# Nanobody mutations against an IS200-like transposase domain

The site posed a problem of mixed chemistry: aromatic rings, prolines and isoleucines lay among charged and polar groups, on a surface built from both helices and loops. A binder had to cover the greasy parts without stranding polar groups away from water. The target was a transposase IS200-like domain-containing protein from the Microgenomates group, and the binder was a 122-residue nanobody. All structures and binding effects here were predicted by computer; none was measured.

Target sequence: MPYRQTVFTNGEYYHLTTRSIGENTAFPSTDDYSRAIEIINYYSRSSVPIRYSYFRRLSSKSQADLFASLKNFRVQIICFCLMPTHYHFIVKQSQDHGINHFIHDFQDSYVKYFNNLNSRHGALFQASFRAVHITSEEQFLHTCRYVHLNPYSSNLVKNYDGLTTYPWSSLPHYLNKINYPFISEDTASKMFKDRSIFLSFTLDHAQYQKTLEFLKHHTPGV

Starting nanobody: QVQLQESGGGLVQAGGSLRLSCAASGNLSGIFYMGWYRQAPGKERELVAGIIARIIINYADSVKGRFTISRDNAKNTVYLQMNSLKPEDTAVYYCAVLIWYEGPGADVEGYWGQGTQVTVSS

Computed backbone of the complex, before any changes:
Amino acid sequence: MPYRQTVFTNGEYYHLTTRSIGENTAFPSTDDYSRAIEIINYYSRSSVPIRYSYFRRLSSKSQADLFASLKNFRVQIICFCLMPTHYHFIVKQSQDHGINHFIHDFQDSYVKYFNNLNSRHGALFQASFRAVHITSEEQFLHTCRYVHLNPYSSNLVKNYDGLTTYPWSSLPHYLNKINYPFISEDTASKMFKDRSIFLSFTLDHAQYQKTLEFLKHHTPGV
Amino acid sequence: QVQLQESGGGLVQAGGSLRLSCAASGNLSGIFYMGWYRQAPGKERELVAGIIARIIINYADSVKGRFTISRDNAKNTVYLQMNSLKPEDTAVYYCAVLIWYEGPGADVEGYWGQGTQVTVSS
């Protein structure tokens, strides 16, 4: 039992983050990001019958048939962002222990893939993930904006075009540029109420967030 | 540069089948998306089917259950198997790829094929 950790409640919203150990690059290439996306899509579903590595080796027909049978979600993903050294999720828990199982299965599957590919052993991510309970619509919108702006505020991408097409986040999904079928549109509709206002709010603040992130990382001793 | 070569279009009677192919060549590192779009005369280009991250598949509602997209990663080729074709499937079909580059201005570039005509007669 984790010592004094957040207890996750079904139907509630949480911001989840984890960093790599030692700031090591967890996602060094398009193939690595792509594998992580595949794993998110698979393990967001409940009651998966086999490990993702075995699922991936099935025929296309068997994959389609098995995946069609996975109708229920243990977490509903509203926002995500994969960064070179860390990741963010904004989720609603759908089933008892759904968040813990999702994060553990995601990390276990990805780390086994990464270690095998790179002939390494041991953990890639820090042992416990950070979770923040989201309790208001204002907090939800601010947190979603923060997650979506991360590639811009961290200087990974240099401009709005790079940000709005960053494939490893949910922002291009909400801009209708990349469709990620694991994103819960029903839940997002309930929380955003007006998608165009949410997107305008997100993009209007991009430069401000970039300035704040720079100050956080370059202010010594505090 | 990326070049896309489509093939497999043609004239077919309603209820028939066609298989489209799109072979990608050139500098292909960073491909994360391959898909098929179509454009009928006087209409906007629309998504038909796409593959994200090698296996995450999306279909337009109008083609679900009739069309199947697949990818041969070794050949960098994407296929569209079109069954139970209807006259409203008549369009120019375009292959598209998206490539993510991590270099200066980490950005996405899109590439389109020249298109292949599919005509479904009633």

Residues were numbered sequentially along each chain, without an antibody numbering scheme. Each round mutated the incumbent, meaning the best design up to that point, and was compared with it.

## Round 1: G30H and F32S

Both mutations fell in CDR1, where G30 grazed target T30 and F32 lay against target P167, W168 and I178. The pair ranked far lower, and the starting design remained the incumbent.

The variant had no reliable binding pose. Serine probably left the hydrophobic patch uncovered, though the bulk of the new histidine could also have contributed.

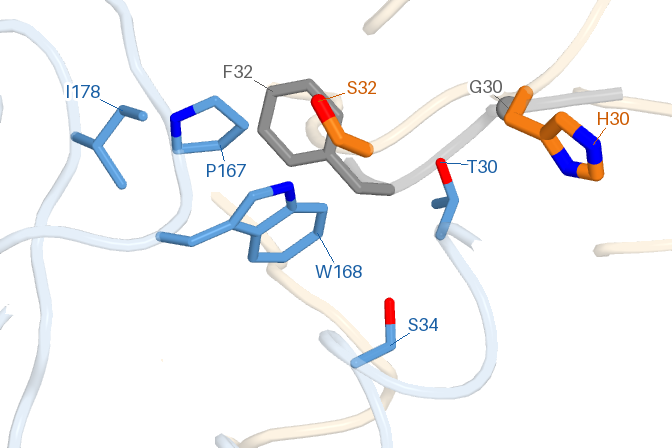
G30H and F32S are shown near target T30, P167, W168 and I178, with old side chains in gray, new ones in orange and target residues in blue. The close-ups each come from a single predicted structure, whose polar contacts are dashed; a bond that most other predictions lack is treated as absent in the text.

## Round 2: I52V

In CDR2, I52 rested on target I178 and Y180. Shortening it to valine was disfavored by the calculation, and the mutation was dropped.

No dependable pose emerged. Valine is isoleucine less one carbon, so the result suggested that this nonpolar contact needed the longer reach.

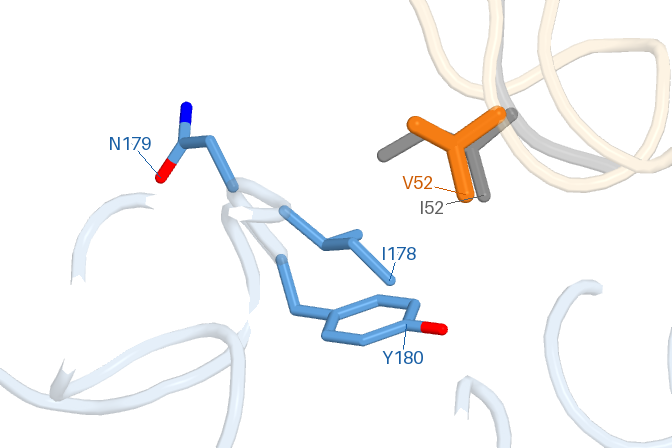
I52V is shown beside target I178, N179 and Y180.

## Round 3: P104D

The CDR3 proline replaced here had no lasting contact with the target. Aspartate was expected to enhance affinity, and P104D entered the incumbent.

D104 only brushed target K158. Elsewhere, binder A53 gained contact with target E38, the backbone of binder R54 hydrogen-bonded to that glutamate, and binder A106 settled against target L156. An acid near a lysine may have helped, as may freeing the loop from proline's ring.

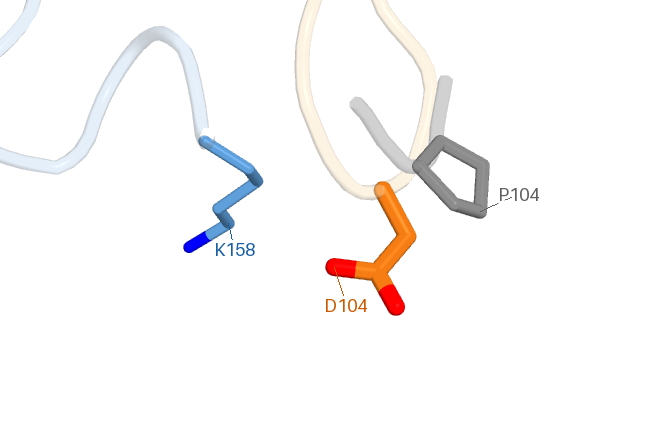
P104D is shown with target K158.

## Round 4: I52V and I56Y

The valine was tried again, now with a tyrosine in place of CDR2's I56. Binder I52 had touched target I178 and Y180, while I56 had fitted against target I37, N41 and P181. The combination ranked far worse and was discarded.

It could not be placed on the target with confidence. The tyrosine may have been too large for its space, but valine had already been unfavorable alone, and the blame could not be divided.

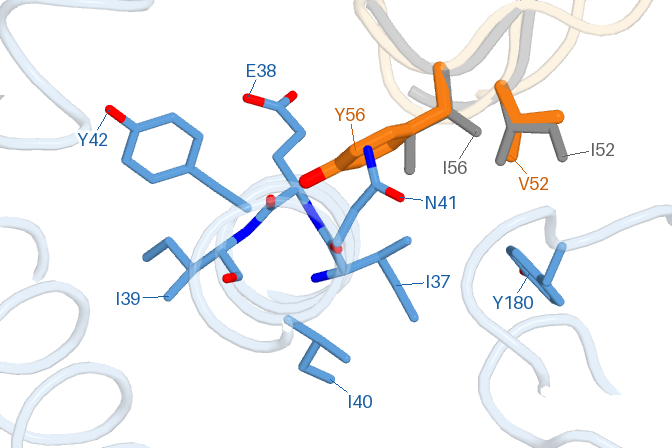
I52V and I56Y are overlaid on the earlier design's pose, near target I37, E38, N41 and Y180.

## Round 5: W100I

W100 in CDR3 spread its indole across target Y33, Y166, P167 and W168. Isoleucine was expected to reduce affinity and was not kept.

I100 still reached P167 and W168 but neither tyrosine, and the nanobody shifted. Binder Y33, L47 and N58 picked up contacts with target I178, N179 and P181, respectively, while binder A53 and R54 lost theirs with target E38. A small aliphatic group apparently could not span the aromatic patch.

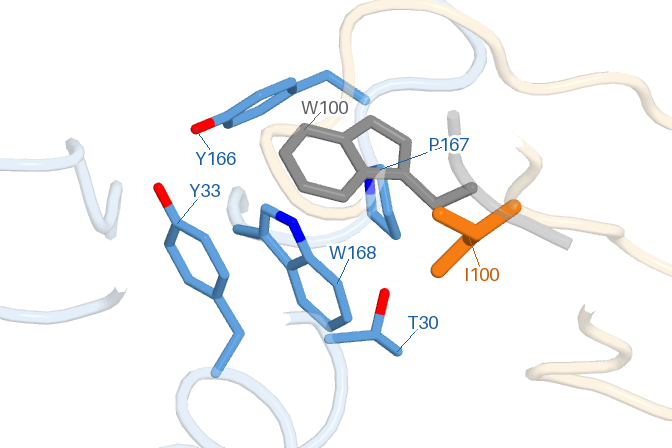
W100I is shown among target T30, Y33, Y166, P167 and W168.

## Round 6: W100M

Methionine was next to replace the tryptophan that covered target Y33, Y166, P167 and W168. It was computed to be strongly unfavorable, so W100 stayed.

The binding pose was uncertain. Methionine is long and hydrophobic, but its flexible chain presumably made a poor substitute for a broad, rigid face.

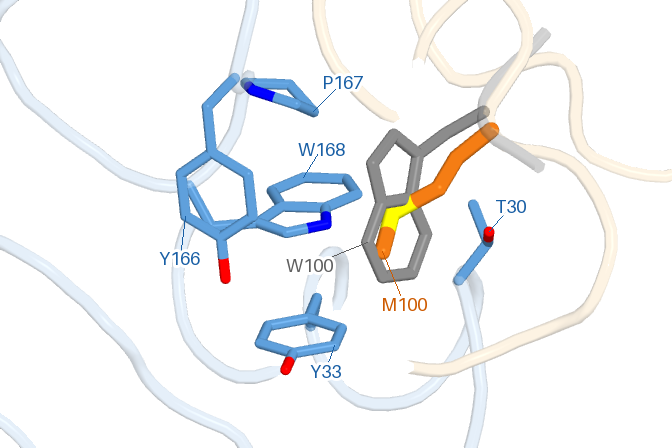
W100M is shown against target Y33, Y166, P167 and W168.

## Round 7: I52Y

This mutation put an aromatic ring where binder I52 met target I178 and Y180. The variant ranked far below the incumbent and was set aside.

No convincing pose was found. With both a smaller and a larger side chain disfavored, position 52 seemed to require a close match in shape.

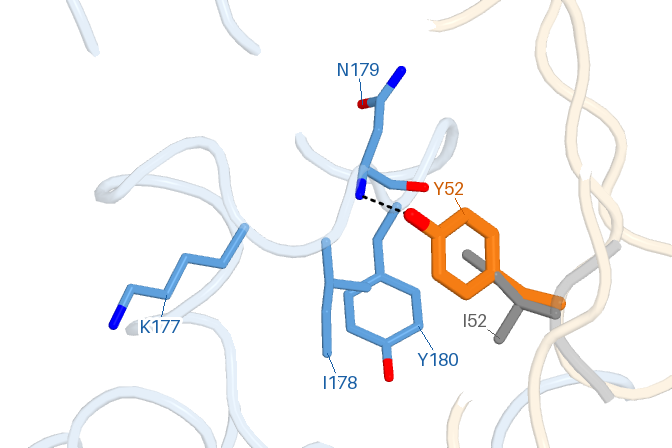
I52Y is shown alongside target K177, I178, N179 and Y180.

## Round 8: W100H

Histidine offered a smaller ring in place of the indole lying on target Y33, Y166, P167 and W168. It was expected to reduce affinity sharply, and the incumbent was unchanged.

Again the pose was unresolved. Aromaticity alone seemed insufficient: the three replacements together pointed to a need for tryptophan's large, flat, mostly nonpolar surface.

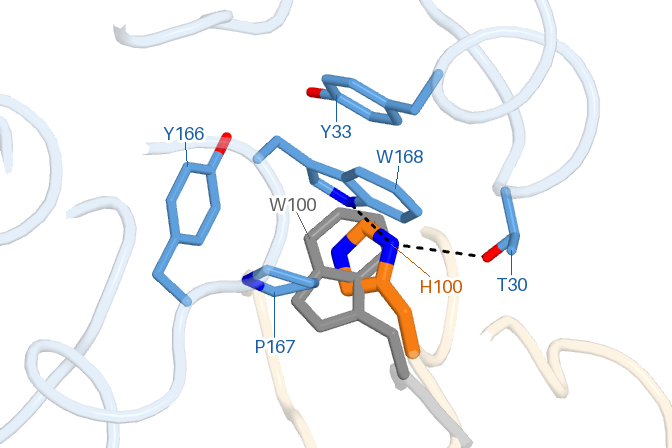
W100H is shown with target Y33, Y166, P167 and W168.

## Round 9: N58S

N58 in CDR2 leaned on target N179 and hydrogen-bonded to both its side chain and its backbone. Serine ranked lower and was rejected.

S58 kept the contact and the side-chain bond but lost the backbone bond. Binder I56 gained contact with target E38, while the bond from binder R54 to E38 and the contact of binder A106 with target L156 disappeared. Asparagine's longer amide, both donor and acceptor, probably engaged N179 more fully than a hydroxyl could.

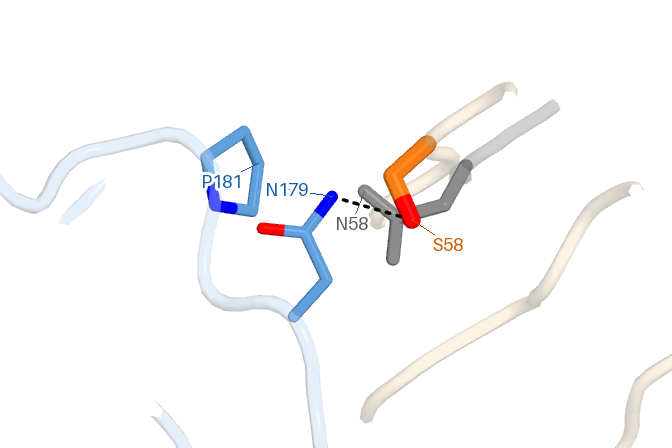
N58S is shown near target N179 and P181.

## Round 10: I55T

Binder I55, in CDR2, lay against target E38 and F55. Threonine was favored by the calculation and joined P104D in the incumbent.

T55 formed a hydrogen bond with target Y52, although binder A106 no longer rested on target L156 as before. Threonine keeps isoleucine's branched shape while adding a hydroxyl, which likely suited a spot bordered by a tyrosine and a charged glutamate.

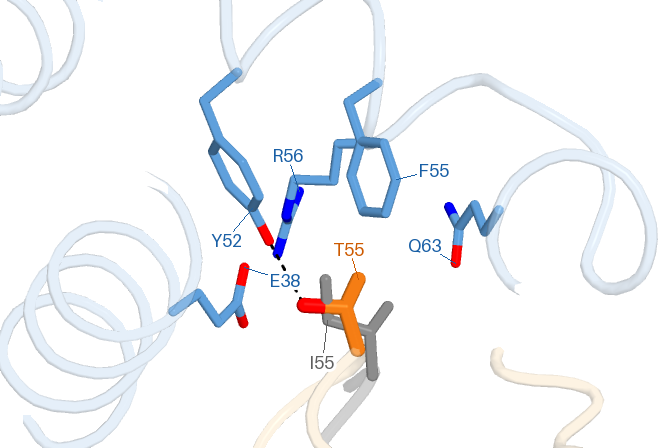
I55T is shown among target E38, Y52, F55, R56 and Q63.

## Round 11: G105T

G105 in CDR3 only skimmed target L156 and K158. With threonine the design ranked about the same, so the incumbent kept its glycine.

T105 made no persistent contact. The variant also lost two interactions present in the incumbent: a salt bridge from binder D104 to target K158, and a backbone hydrogen bond between binder A106 and target L156. Their loss at no evident cost suggested that neither was essential.

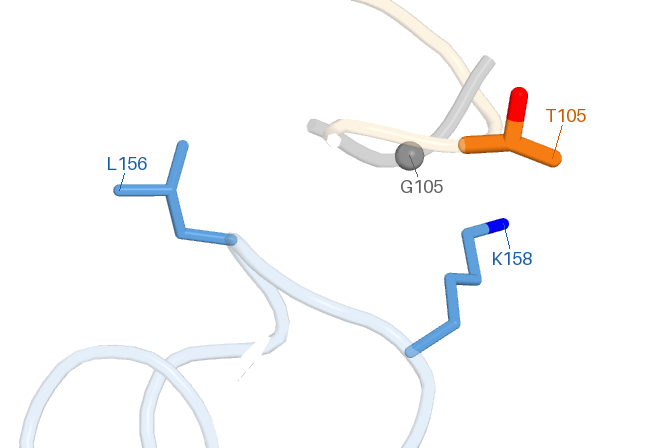
G105T is shown beside target L156 and K158.

## Round 12: I56K

Lysine replaced the binder isoleucine nestled against target I37, N41 and P181. The calculation strongly disfavored it, and it was not carried forward.

No trustworthy pose resulted. Although target E38 was nearby, the likely effect was to push a charge into a largely nonpolar space suited to a compact side chain.

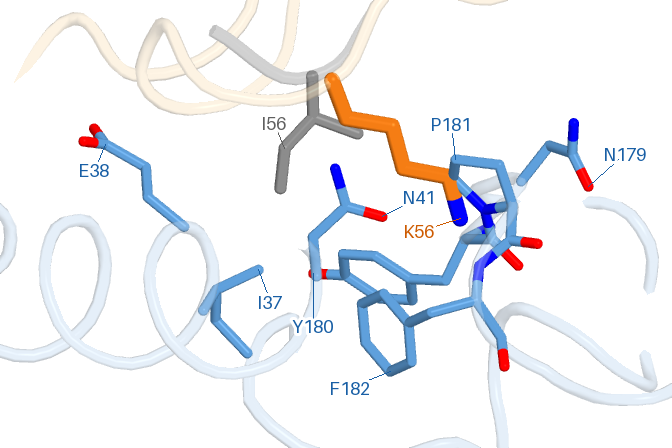
I56K is overlaid on the earlier design's pose, among target I37, E38, N41 and P181.

## Round 13: A53T

The methyl group of A53, in CDR2, sat against target S34 and E38. Threonine ranked far worse, and alanine was retained.

T53 kept those contacts, added target I37 and hydrogen-bonded to E38, while the salt bridge from binder D104 to target K158 was lost. These changes did not explain so large a drop. One possibility was that a branched side chain was cramped against the helix.

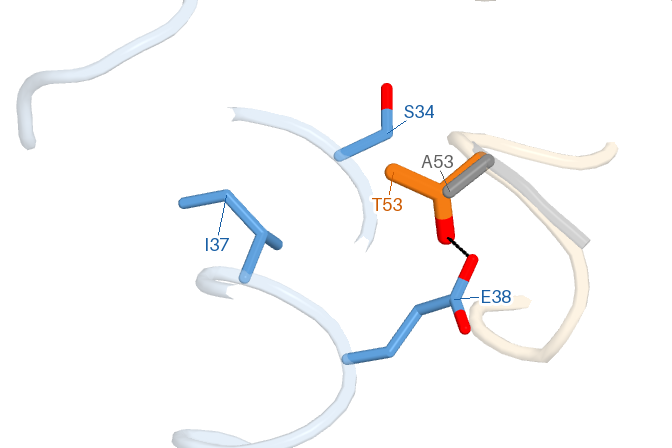
A53T is shown against target S34, I37 and E38.

## Round 14: F32I

This time binder F32, which covered target P167, W168 and I178, was changed alone. Isoleucine was computed to be unfavorable and was dropped.

I32 touched P167 and W168 but fell short of I178, and the backbone bond between binder A106 and target L156 was lost. As with serine earlier, the smaller side chain probably covered too little of the patch.

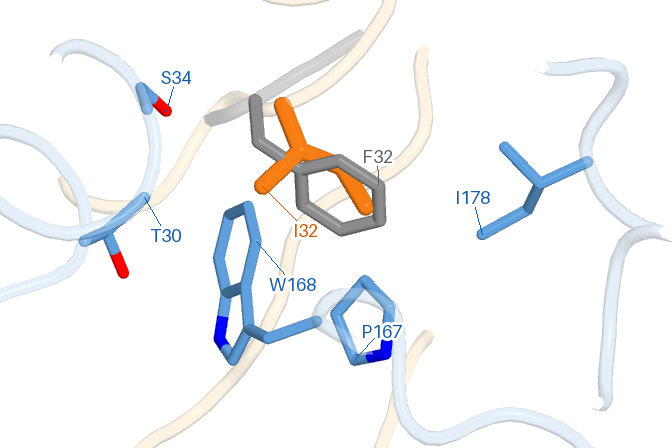
F32I is shown near target P167, W168 and I178.

## Round 15: I52P and G105A

In the incumbent, I52 rested on target Y180 and G105 lightly touched target L156 and K158. The double mutant ranked lower, and neither change was adopted.

P52 retained Y180, A105 lay against K158, and binder L98 gained target I178. Binder A53 lost target S34, and the D104 salt bridge broke. Proline was the likelier culprit, given the earlier sensitivity of position 52, but it was not tested separately.

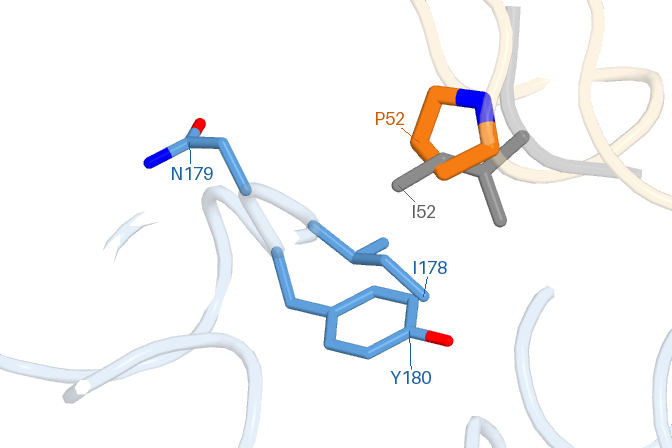
I52P is shown with target I178, N179 and Y180.

## Round 16: E102P and G105D

Both mutations were in CDR3, where E102 had glancing contact with target P28, S29 and T30, and G105 with target L156 and K158. Together they were expected to enhance affinity, and both entered the incumbent.

P102 had no consistent target contact. D105 lay against K158, while D104 lost its salt bridge to that lysine. Proline may have stiffened the loop, and aspartate may have suited the nearby positive charge, but neither could be credited alone.

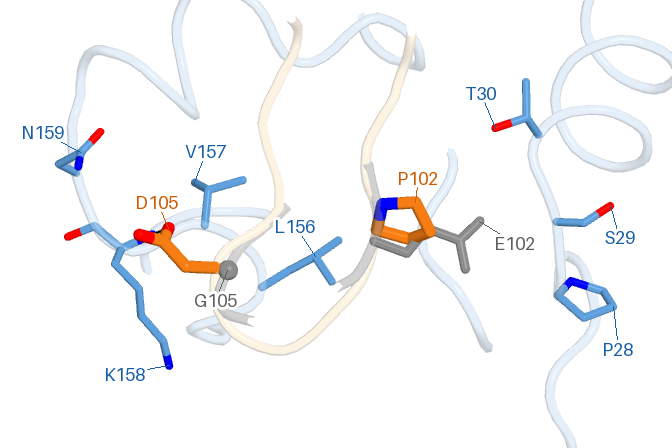
E102P and G105D are shown near target P28, S29, T30, L156 and K158.

## Round 17: F32Y and I56T

Each mutation introduced a hydroxyl at a hydrophobic position. Binder F32 had covered target P167, W168 and I178, and binder I56 had touched target I37, E38, N41 and P181. The pair was computed to be highly unfavorable and was discarded.

Y32 kept phenylalanine's contacts, whereas T56 lost I37 and E38, and binder N58 lost its bond to the backbone of target N179. This pointed toward an underfilled space at position 56, though a penalty from the tyrosine could not be excluded.

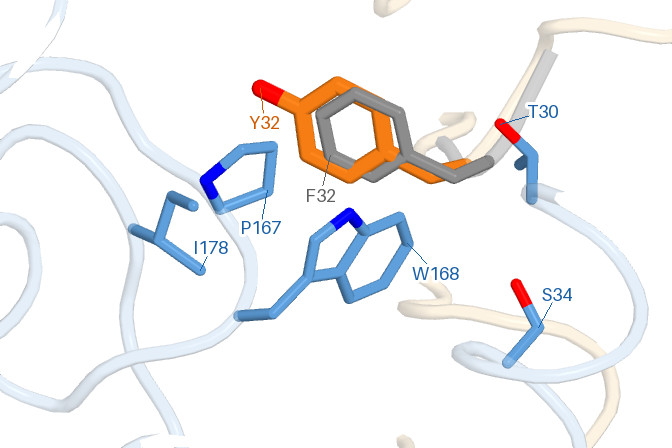
F32Y is shown beside target P167, W168 and I178.

## The final design

The best design was the incumbent from round 16, carrying I55T, E102P, P104D and G105D. It ranked far higher than the start, and its interface was predicted with confidence.

Final nanobody: QVQLQESGGGLVQAGGSLRLSCAASGNLSGIFYMGWYRQAPGKERELVAGIIARTIINYADSVKGRFTISRDNAKNTVYLQMNSLKPEDTAVYYCAVLIWYPGDDADVEGYWGQGTQVTVSS

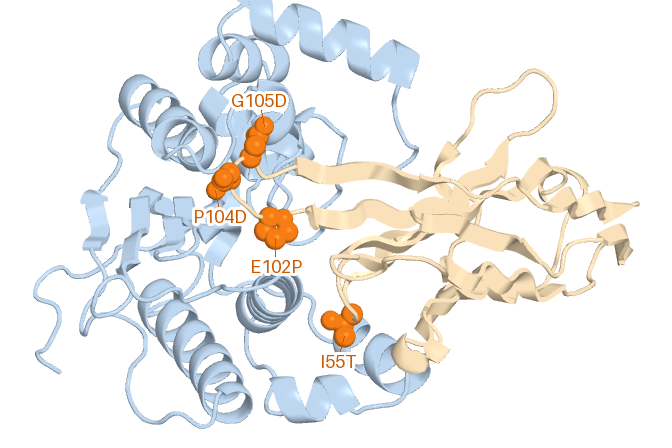
The final complex is shown with the target in pale blue, the binder in pale orange and the mutated side chains as orange spheres.

## What the predictions favored

The predictions favored broad aromatic cover over target P167 and W168, with binder W100 extending to target Y166 and binder F32 to target I178. In CDR2 they favored closely fitted isoleucines at 52, against target Y180, and at 56, against target I37 and P181. Alanine was preferred at 53 beside the target helix, and asparagine at 58 for its hydrogen bonds to target N179. Binder Y33, Y37, L98 and W112 also met the target's C-terminal tail in the final model, but their importance went untested.

The predicted gains came from a hydroxyl at binder position 55, bonded to target Y52, and from CDR3 changes that included aspartates near target K158, although no particular salt bridge appeared necessary. The calculations argued against shrinking the aromatic residues, resizing I52, placing a charge at 56 or enlarging A53, even when the larger residue offered a new hydrogen bond.